The target is the helix-turn-helix domain-containing protein of the insertion element IS150 InsJ-like family, from Clostridia.

Target sequence: MAFKHKFTYEEKVKIVSEYIDGTYGFREICKRYDINQGSLKDWKRLYETFGWSGLKTGSKTTRYSKETKEAAVRDYLSHEFTFPEILKKYQIRSGTQLKKWIKLCSSLVL

Starting minibinder: SAEYKRLLRLIKIQYLKTMFVSPLVSKKDIKKLKYLNRMGEIAKKDGSMSLKKVRKLYRQMKKLFEKYIKKYLRKVFNQ

A model of the two together, with the target as the first chain:
Amino acid sequence: MAFKHKFTYEEKVKIVSEYIDGTYGFREICKRYDINQGSLKDWKRLYETFGWSGLKTGSKTTRYSKETKEAAVRDYLSHEFTFPEILKKYQIRSGTQLKKWIKLCSSLVL
Amino acid sequence: SAEYKRLLRLIKIQYLKTMFVSPLVSKKDIKKLKYLNRMGEIAKKDGSMSLKKVRKLYRQMKKLFEKYIKKYLRKVFNQ
């Protein structure tokens, strides 16, 4: 079953633009548009990583090389980088994918 | 200094994670890991070690961490 996302591409662009403009703070934008804070963080990261087109839904399934997965998890385990920094560095669209890869190494997590 | 404390924390964390995969680690590198960990602990307690020396210790620890975590992750991802 296909899920409708809560916001259109045009709405996401508007919201992220208003946040970047700096007129309102992060939490204020979330209140104004009734947005989960995690969603706005994801949209900002996607914009910073892929540009405006990164906010579009329905992208092709991205396949990541074994080398990319290894490097991302290695950086996570090193504690040098935050989770969002890793997503941006390796151009990973979904935090869920990175979490999946980390779970394969769960004994080293923490 | 914030960098000093951060690097000592990273040395300890990377030591523990590398030692977790110790069956993959050579006897020579086990000795080096233990040395680097001990030097980090001394720096934490004593505070007299220069930031330059702590940076050097961290670079050595990071090199070992990356070497052996890479070997481990290749096994996990079935390379």

All structures and binding effects here are model predictions, and experiments might show something different.

The first step, F20Q+I69E+R74K, is predicted to be strongly deleterious. In the starting binder, F20 on helix 1 rests against target S107 and L108, while on helix 3, I69 meets target R74 and the binder's own R74 grazes target E70. The variant cannot be placed reliably. Lost hydrophobic contact is a plausible cause, though no replacement is isolated.

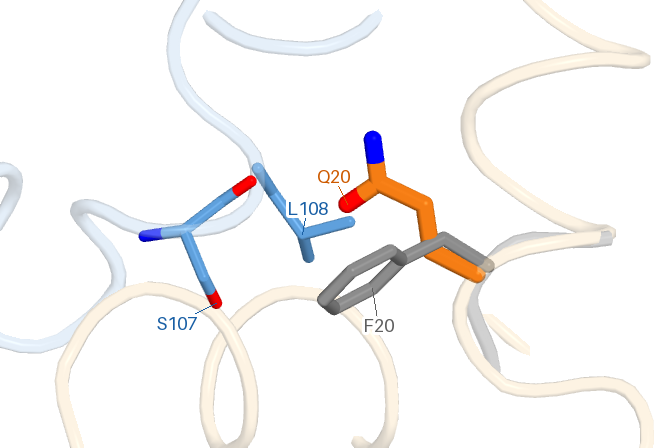
F20Q on the earlier pose beside target S107 and L108, with the old side chain gray, the new one orange and target residues blue. The close-ups each come from a single predicted structure, whose polar contacts are dashed; some don't hold up in repeat predictions, and the text doesn't count them.

I13L+Q14S+F77K gives a large predicted loss. Binder I13 originally contacts target H79, Q14 hydrogen-bonds to the target S78 backbone, and F77, at the end of helix 3, sits among target K69, E70, V73, W101 and L104. No dependable complex emerges, perhaps because lysine suits that partly hydrophobic pocket poorly.

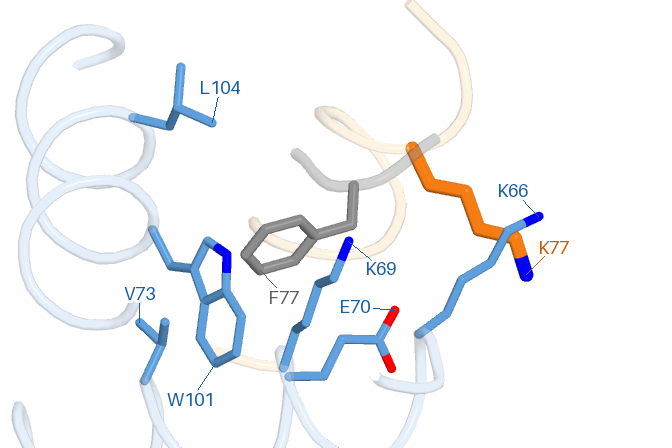
F77K with target K66, K69, E70, V73, W101 and L104.

F77Q alone is predicted to be strongly deleterious, leaving the binding mode uncertain. A polar amide probably cannot substitute for the aromatic ring against target V73, W101 and L104. The start remains the current lead.

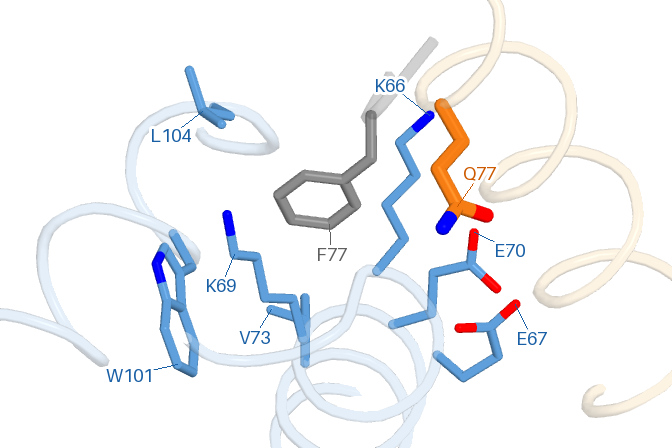
F77Q on the earlier pose, with target K66, E67, K69, E70, V73, W101 and L104.

Y58K+I69M, both on helix 3, brings a predicted gain and becomes the current lead. Binder Y58 touches and hydrogen-bonds to target E80, whereas K58 forms a salt bridge with it. M69 keeps the contact with target R74. Binder L10 and Q14 also gain contacts with target E80, so better engagement of this acid may explain the gain, although methionine could contribute.

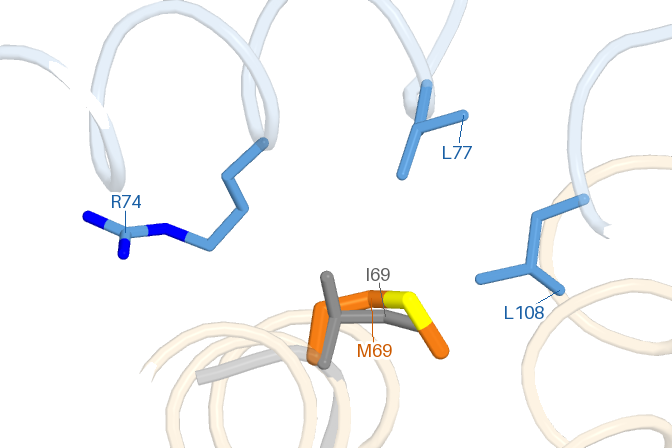
I69M with target R74, L77 and L108.

F20K+K62R+F77S is predicted to be deleterious. Binder K20 only brushes target L110, giving up the phenylalanine's contacts, and S77 trades the pocket for a hydrogen bond to target K66. On helix 3, R62 keeps the salt bridge to target E80, adds one to D75 and hydrogen-bonds to S78. These polar additions apparently fail to repay the lost aromatic packing.

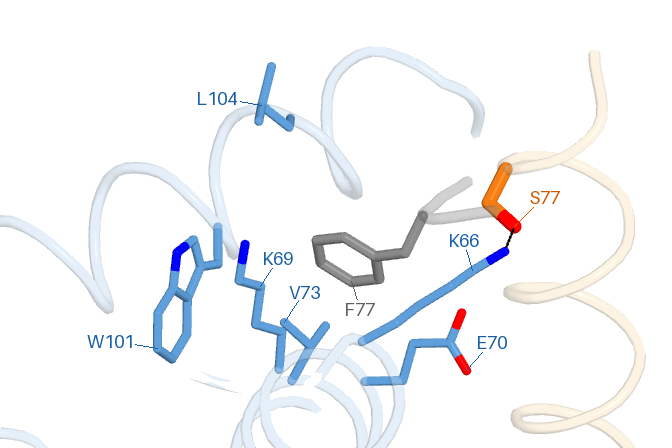
F77S with target K66, K69, E70, V73, W101 and L104.

Q14I+R74V comes out as a predicted loss. Binder I14 still touches target S78, but its side chain cannot make glutamine's hydrogen bonds to that backbone and to target E80. Binder position 74 stays marginal to target E70, making the missing hydrogen bonds the likelier cause.

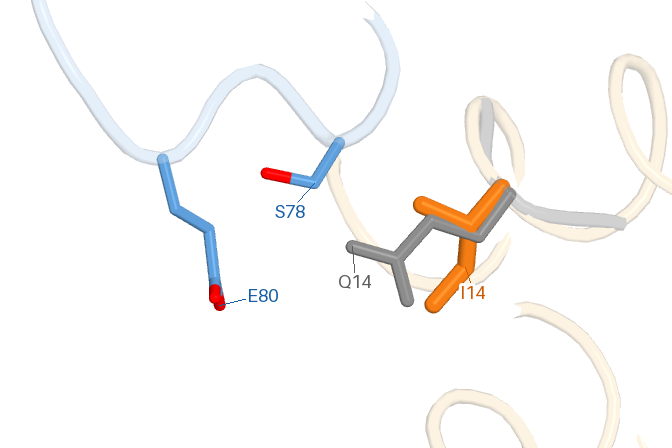
Q14I with target S78 and E80.

For K62H+F65H+K70E, the predicted loss is large. In the current lead, binder K62 pairs with target E80, F65 covers target L77 and S78, and K70 lies at the edge of target R74. The variant has no trustworthy placement, but less positive charge and less hydrophobic surface on helix 3 could both matter.

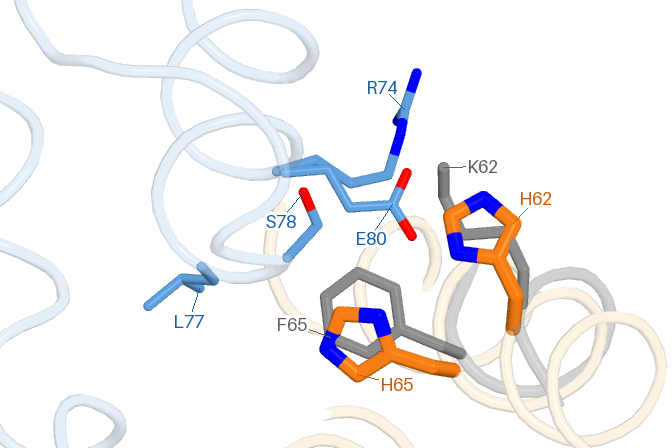
F65H and K62H with target R74, L77, S78 and E80.

K58E+Y72K is predicted to be strongly deleterious, with no reliable docking. The charge reversal would confront target E80 with an acid in place of its salt-bridge partner, while binder K72 would bring a charge where tyrosine lies against target L108. Either could be responsible.

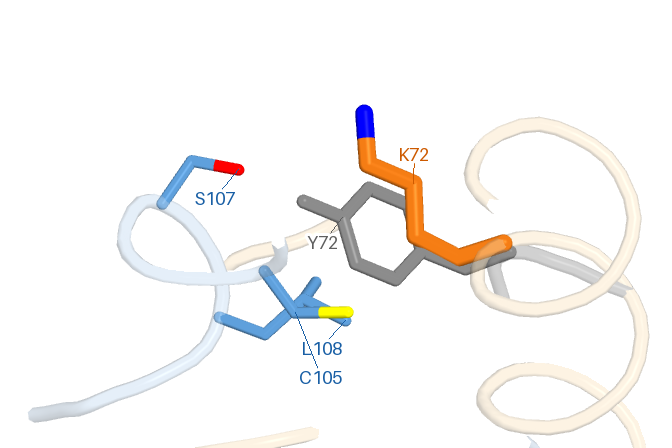
Y72K with target C105, S107 and L108.

L10E+R74K also yields a large predicted loss. Binder L10 on helix 1 lies against target H79 and E80, where glutamate would plausibly be repelled. The binder's R74K looks milder, being conservative and peripheral, but the complex is too uncertain to confirm this reading.

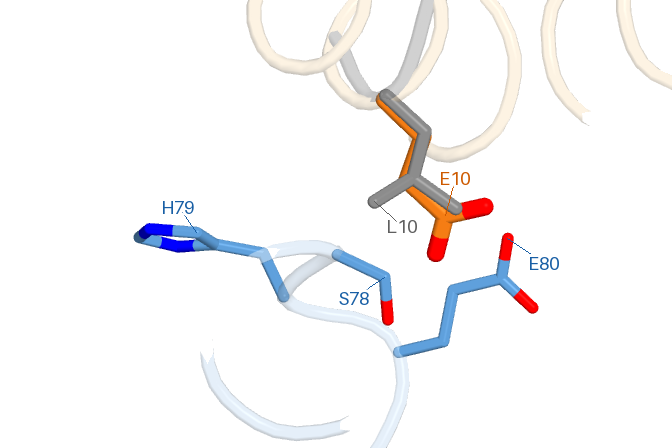
L10E on the earlier pose, with target S78, H79 and E80.

R6Y+F20K+E66D is predicted to be beneficial, and all three replacements enter the current lead. On helix 3, the shorter D66 keeps the contact with target R74 and adds a salt bridge, a possible source of the gain. On helix 1, K20 still reaches target L108, presumably through its aliphatic stem, so an aromatic ring seems dispensable here. Binder Y6 only skims target H79 and E80, much as arginine skims E80.

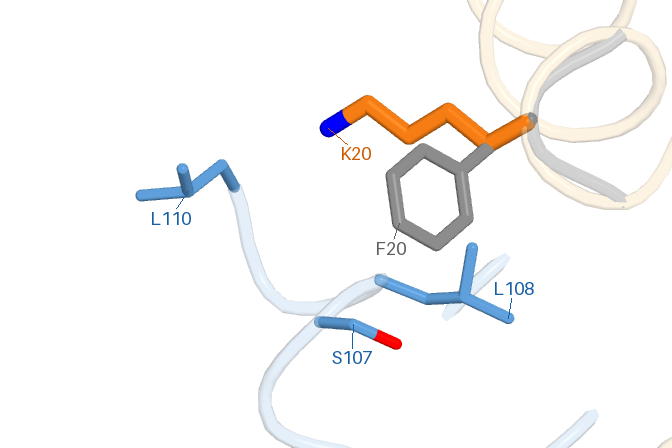
F20K with target S107, L108 and L110.

K17V on its own gives a predicted gain and is carried forward. Binder K17 lies against target L77, whereas V17 meets target L110, as binder I13 and L16 now do too. Replacing the long, charged side chain with a compact one may let that terminal leucine settle against helix 1.

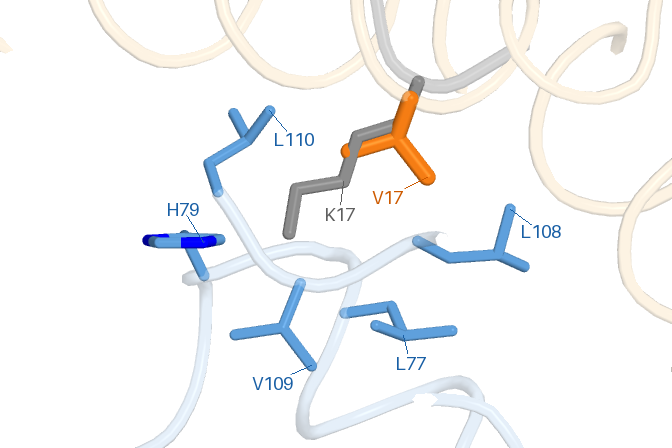
K17V with target L77, H79, L108, V109 and L110.

L10I+V17I+R74S is predicted to be neutral, so the current lead stands. Binder I10 retains the contacts with target H79 and E80, and I17 the one with target L110, as might be expected of similar aliphatic residues. Binder S74 adds a hydrogen bond to target K66 while binder L16 loses target L110, with no evident net benefit.

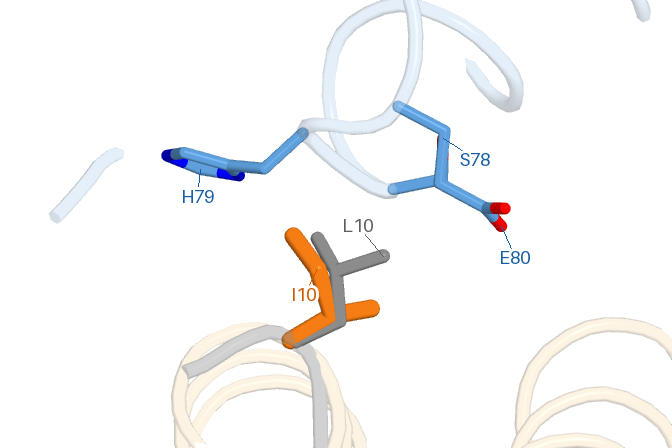
L10I with target S78, H79 and E80.

With L10I+L24M, the prediction is essentially unchanged, and neither is kept. Isoleucine again stands in for leucine against target H79 and E80. Binder position 24 on helix 1 makes no lasting target contact with either side chain.

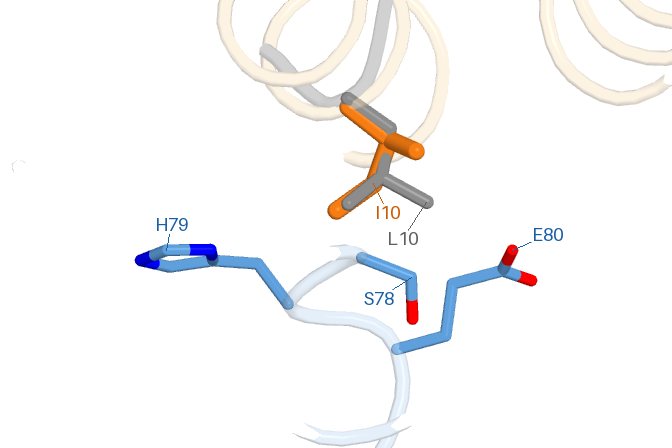
L10I beside target S78, H79 and E80.

Y6R+K58H is predicted to be neutral and is not adopted. Binder R6 hydrogen-bonds to the backbone of target E80, and H58 exchanges the salt bridge to E80 for a hydrogen bond. The two effects may each be small, or they may offset one another.

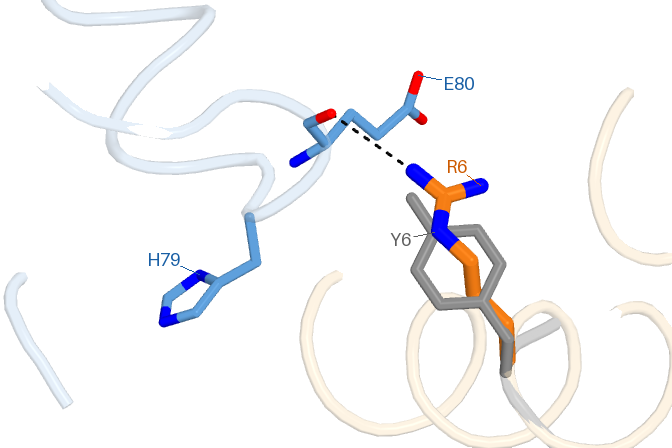
Y6R with target H79 and E80.

F65R+K70E+F77N produces a large predicted loss and no credible complex. It removes the binder rings that cover target L77 and S78 and fill the pocket by target W101, and it reverses a charge near target R74. The loss of F77 could suffice, judging from F77Q.

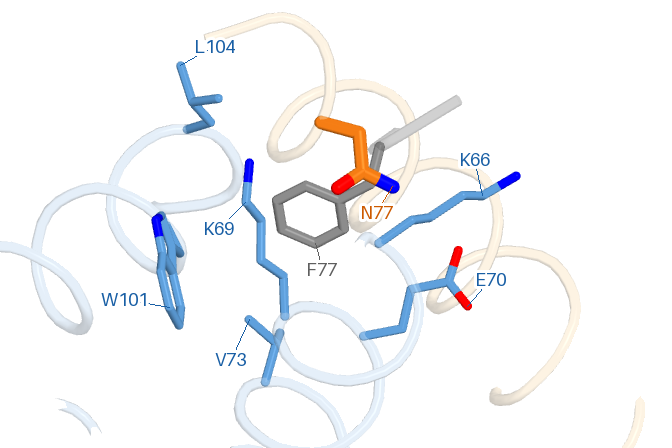
F77N with target K66, K69, E70, V73, W101 and L104.

Q14L alone is predicted to be strongly deleterious. Leucine forfeits the hydrogen bonds to target S78 and E80 and finds no stable contact of its own. Binder L10 and I13 also lose their hold on the target's H79 loop, while new contacts appear elsewhere. Together with the step containing Q14I, this suggests that glutamine keeps helix 1 in register.

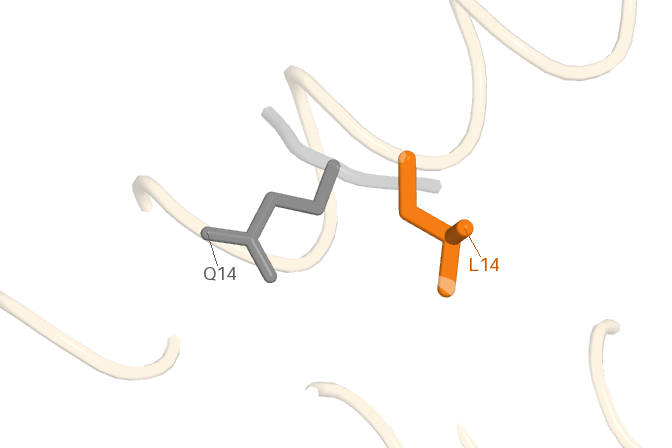
Q14L with the old binder laid onto the new pose, and no target residue near enough to draw.

V17T+M39K registers as neutral in the prediction, leaving the current lead in place. Binder T17 only grazes target L77, L108 and L110, and position 39 on helix 2 has no persistent contact before or after. Since threonine is tolerated, a compact branched shape, or simply the absence of lysine, may matter more at 17 than hydrophobicity.

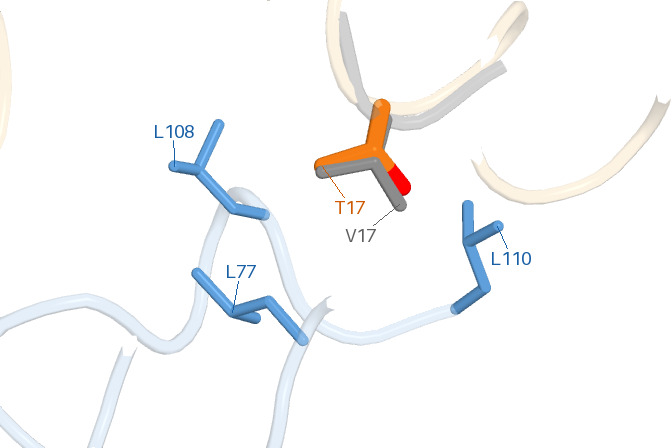
V17T with target L77, L108 and L110.

The best design overall carries R6Y+K17V+F20K+Y58K+E66D+I69M, with a large predicted gain over the start and a confidently modelled interface.

Final sequence: SAEYKYLLRLIKIQYLVTMKVSPLVSKKDIKKLKYLNRMGEIAKKDGSMSLKKVRKLKRQMKKLFDKYMKKYLRKVFNQ

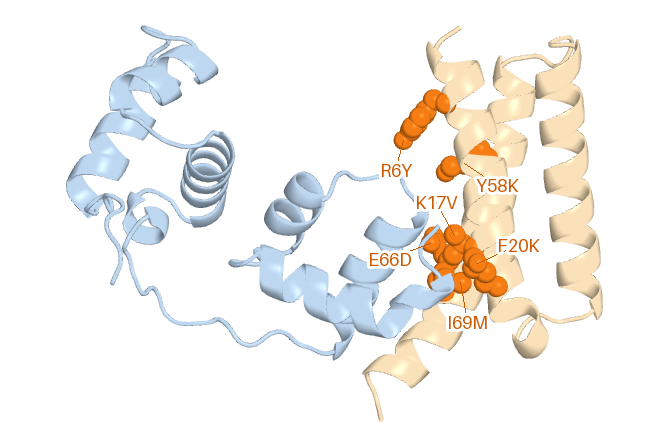
The final complex, with the target pale blue, the binder pale orange and side chains that differ from the start as orange spheres.

Against this target, the predictions favor a hydrophobic face on binder helix 3. F77 fills the pocket by target V73, W101 and L104, and F65 covers target L77 and S78. Between them, binder M69, Y72, L73 and V76 span a surface that includes target R74, C105 and L108. Beside this face, the favored pattern is complementary polarity: a positive or hydrogen-bonding residue at binder 58 and lysine at 62 near target E80, and aspartate at 66 opposite target R74. Most of these preferences rest on contacts or combined replacements.

On helix 1, the predictions favor glutamine at 14 for its hydrogen bonds to target S78 and E80, aliphatic residues at 10 and 13 against target H79, and a beta-branched residue at 17 near target L110. Binder positions 6, 20, 24, 39 and 74 appear to allow some variation. The clearest things to avoid are a polar residue at binder 77 and an aliphatic one at 14, followed, less certainly, by acids facing target E80 and polar replacements of binder F65 or Y72.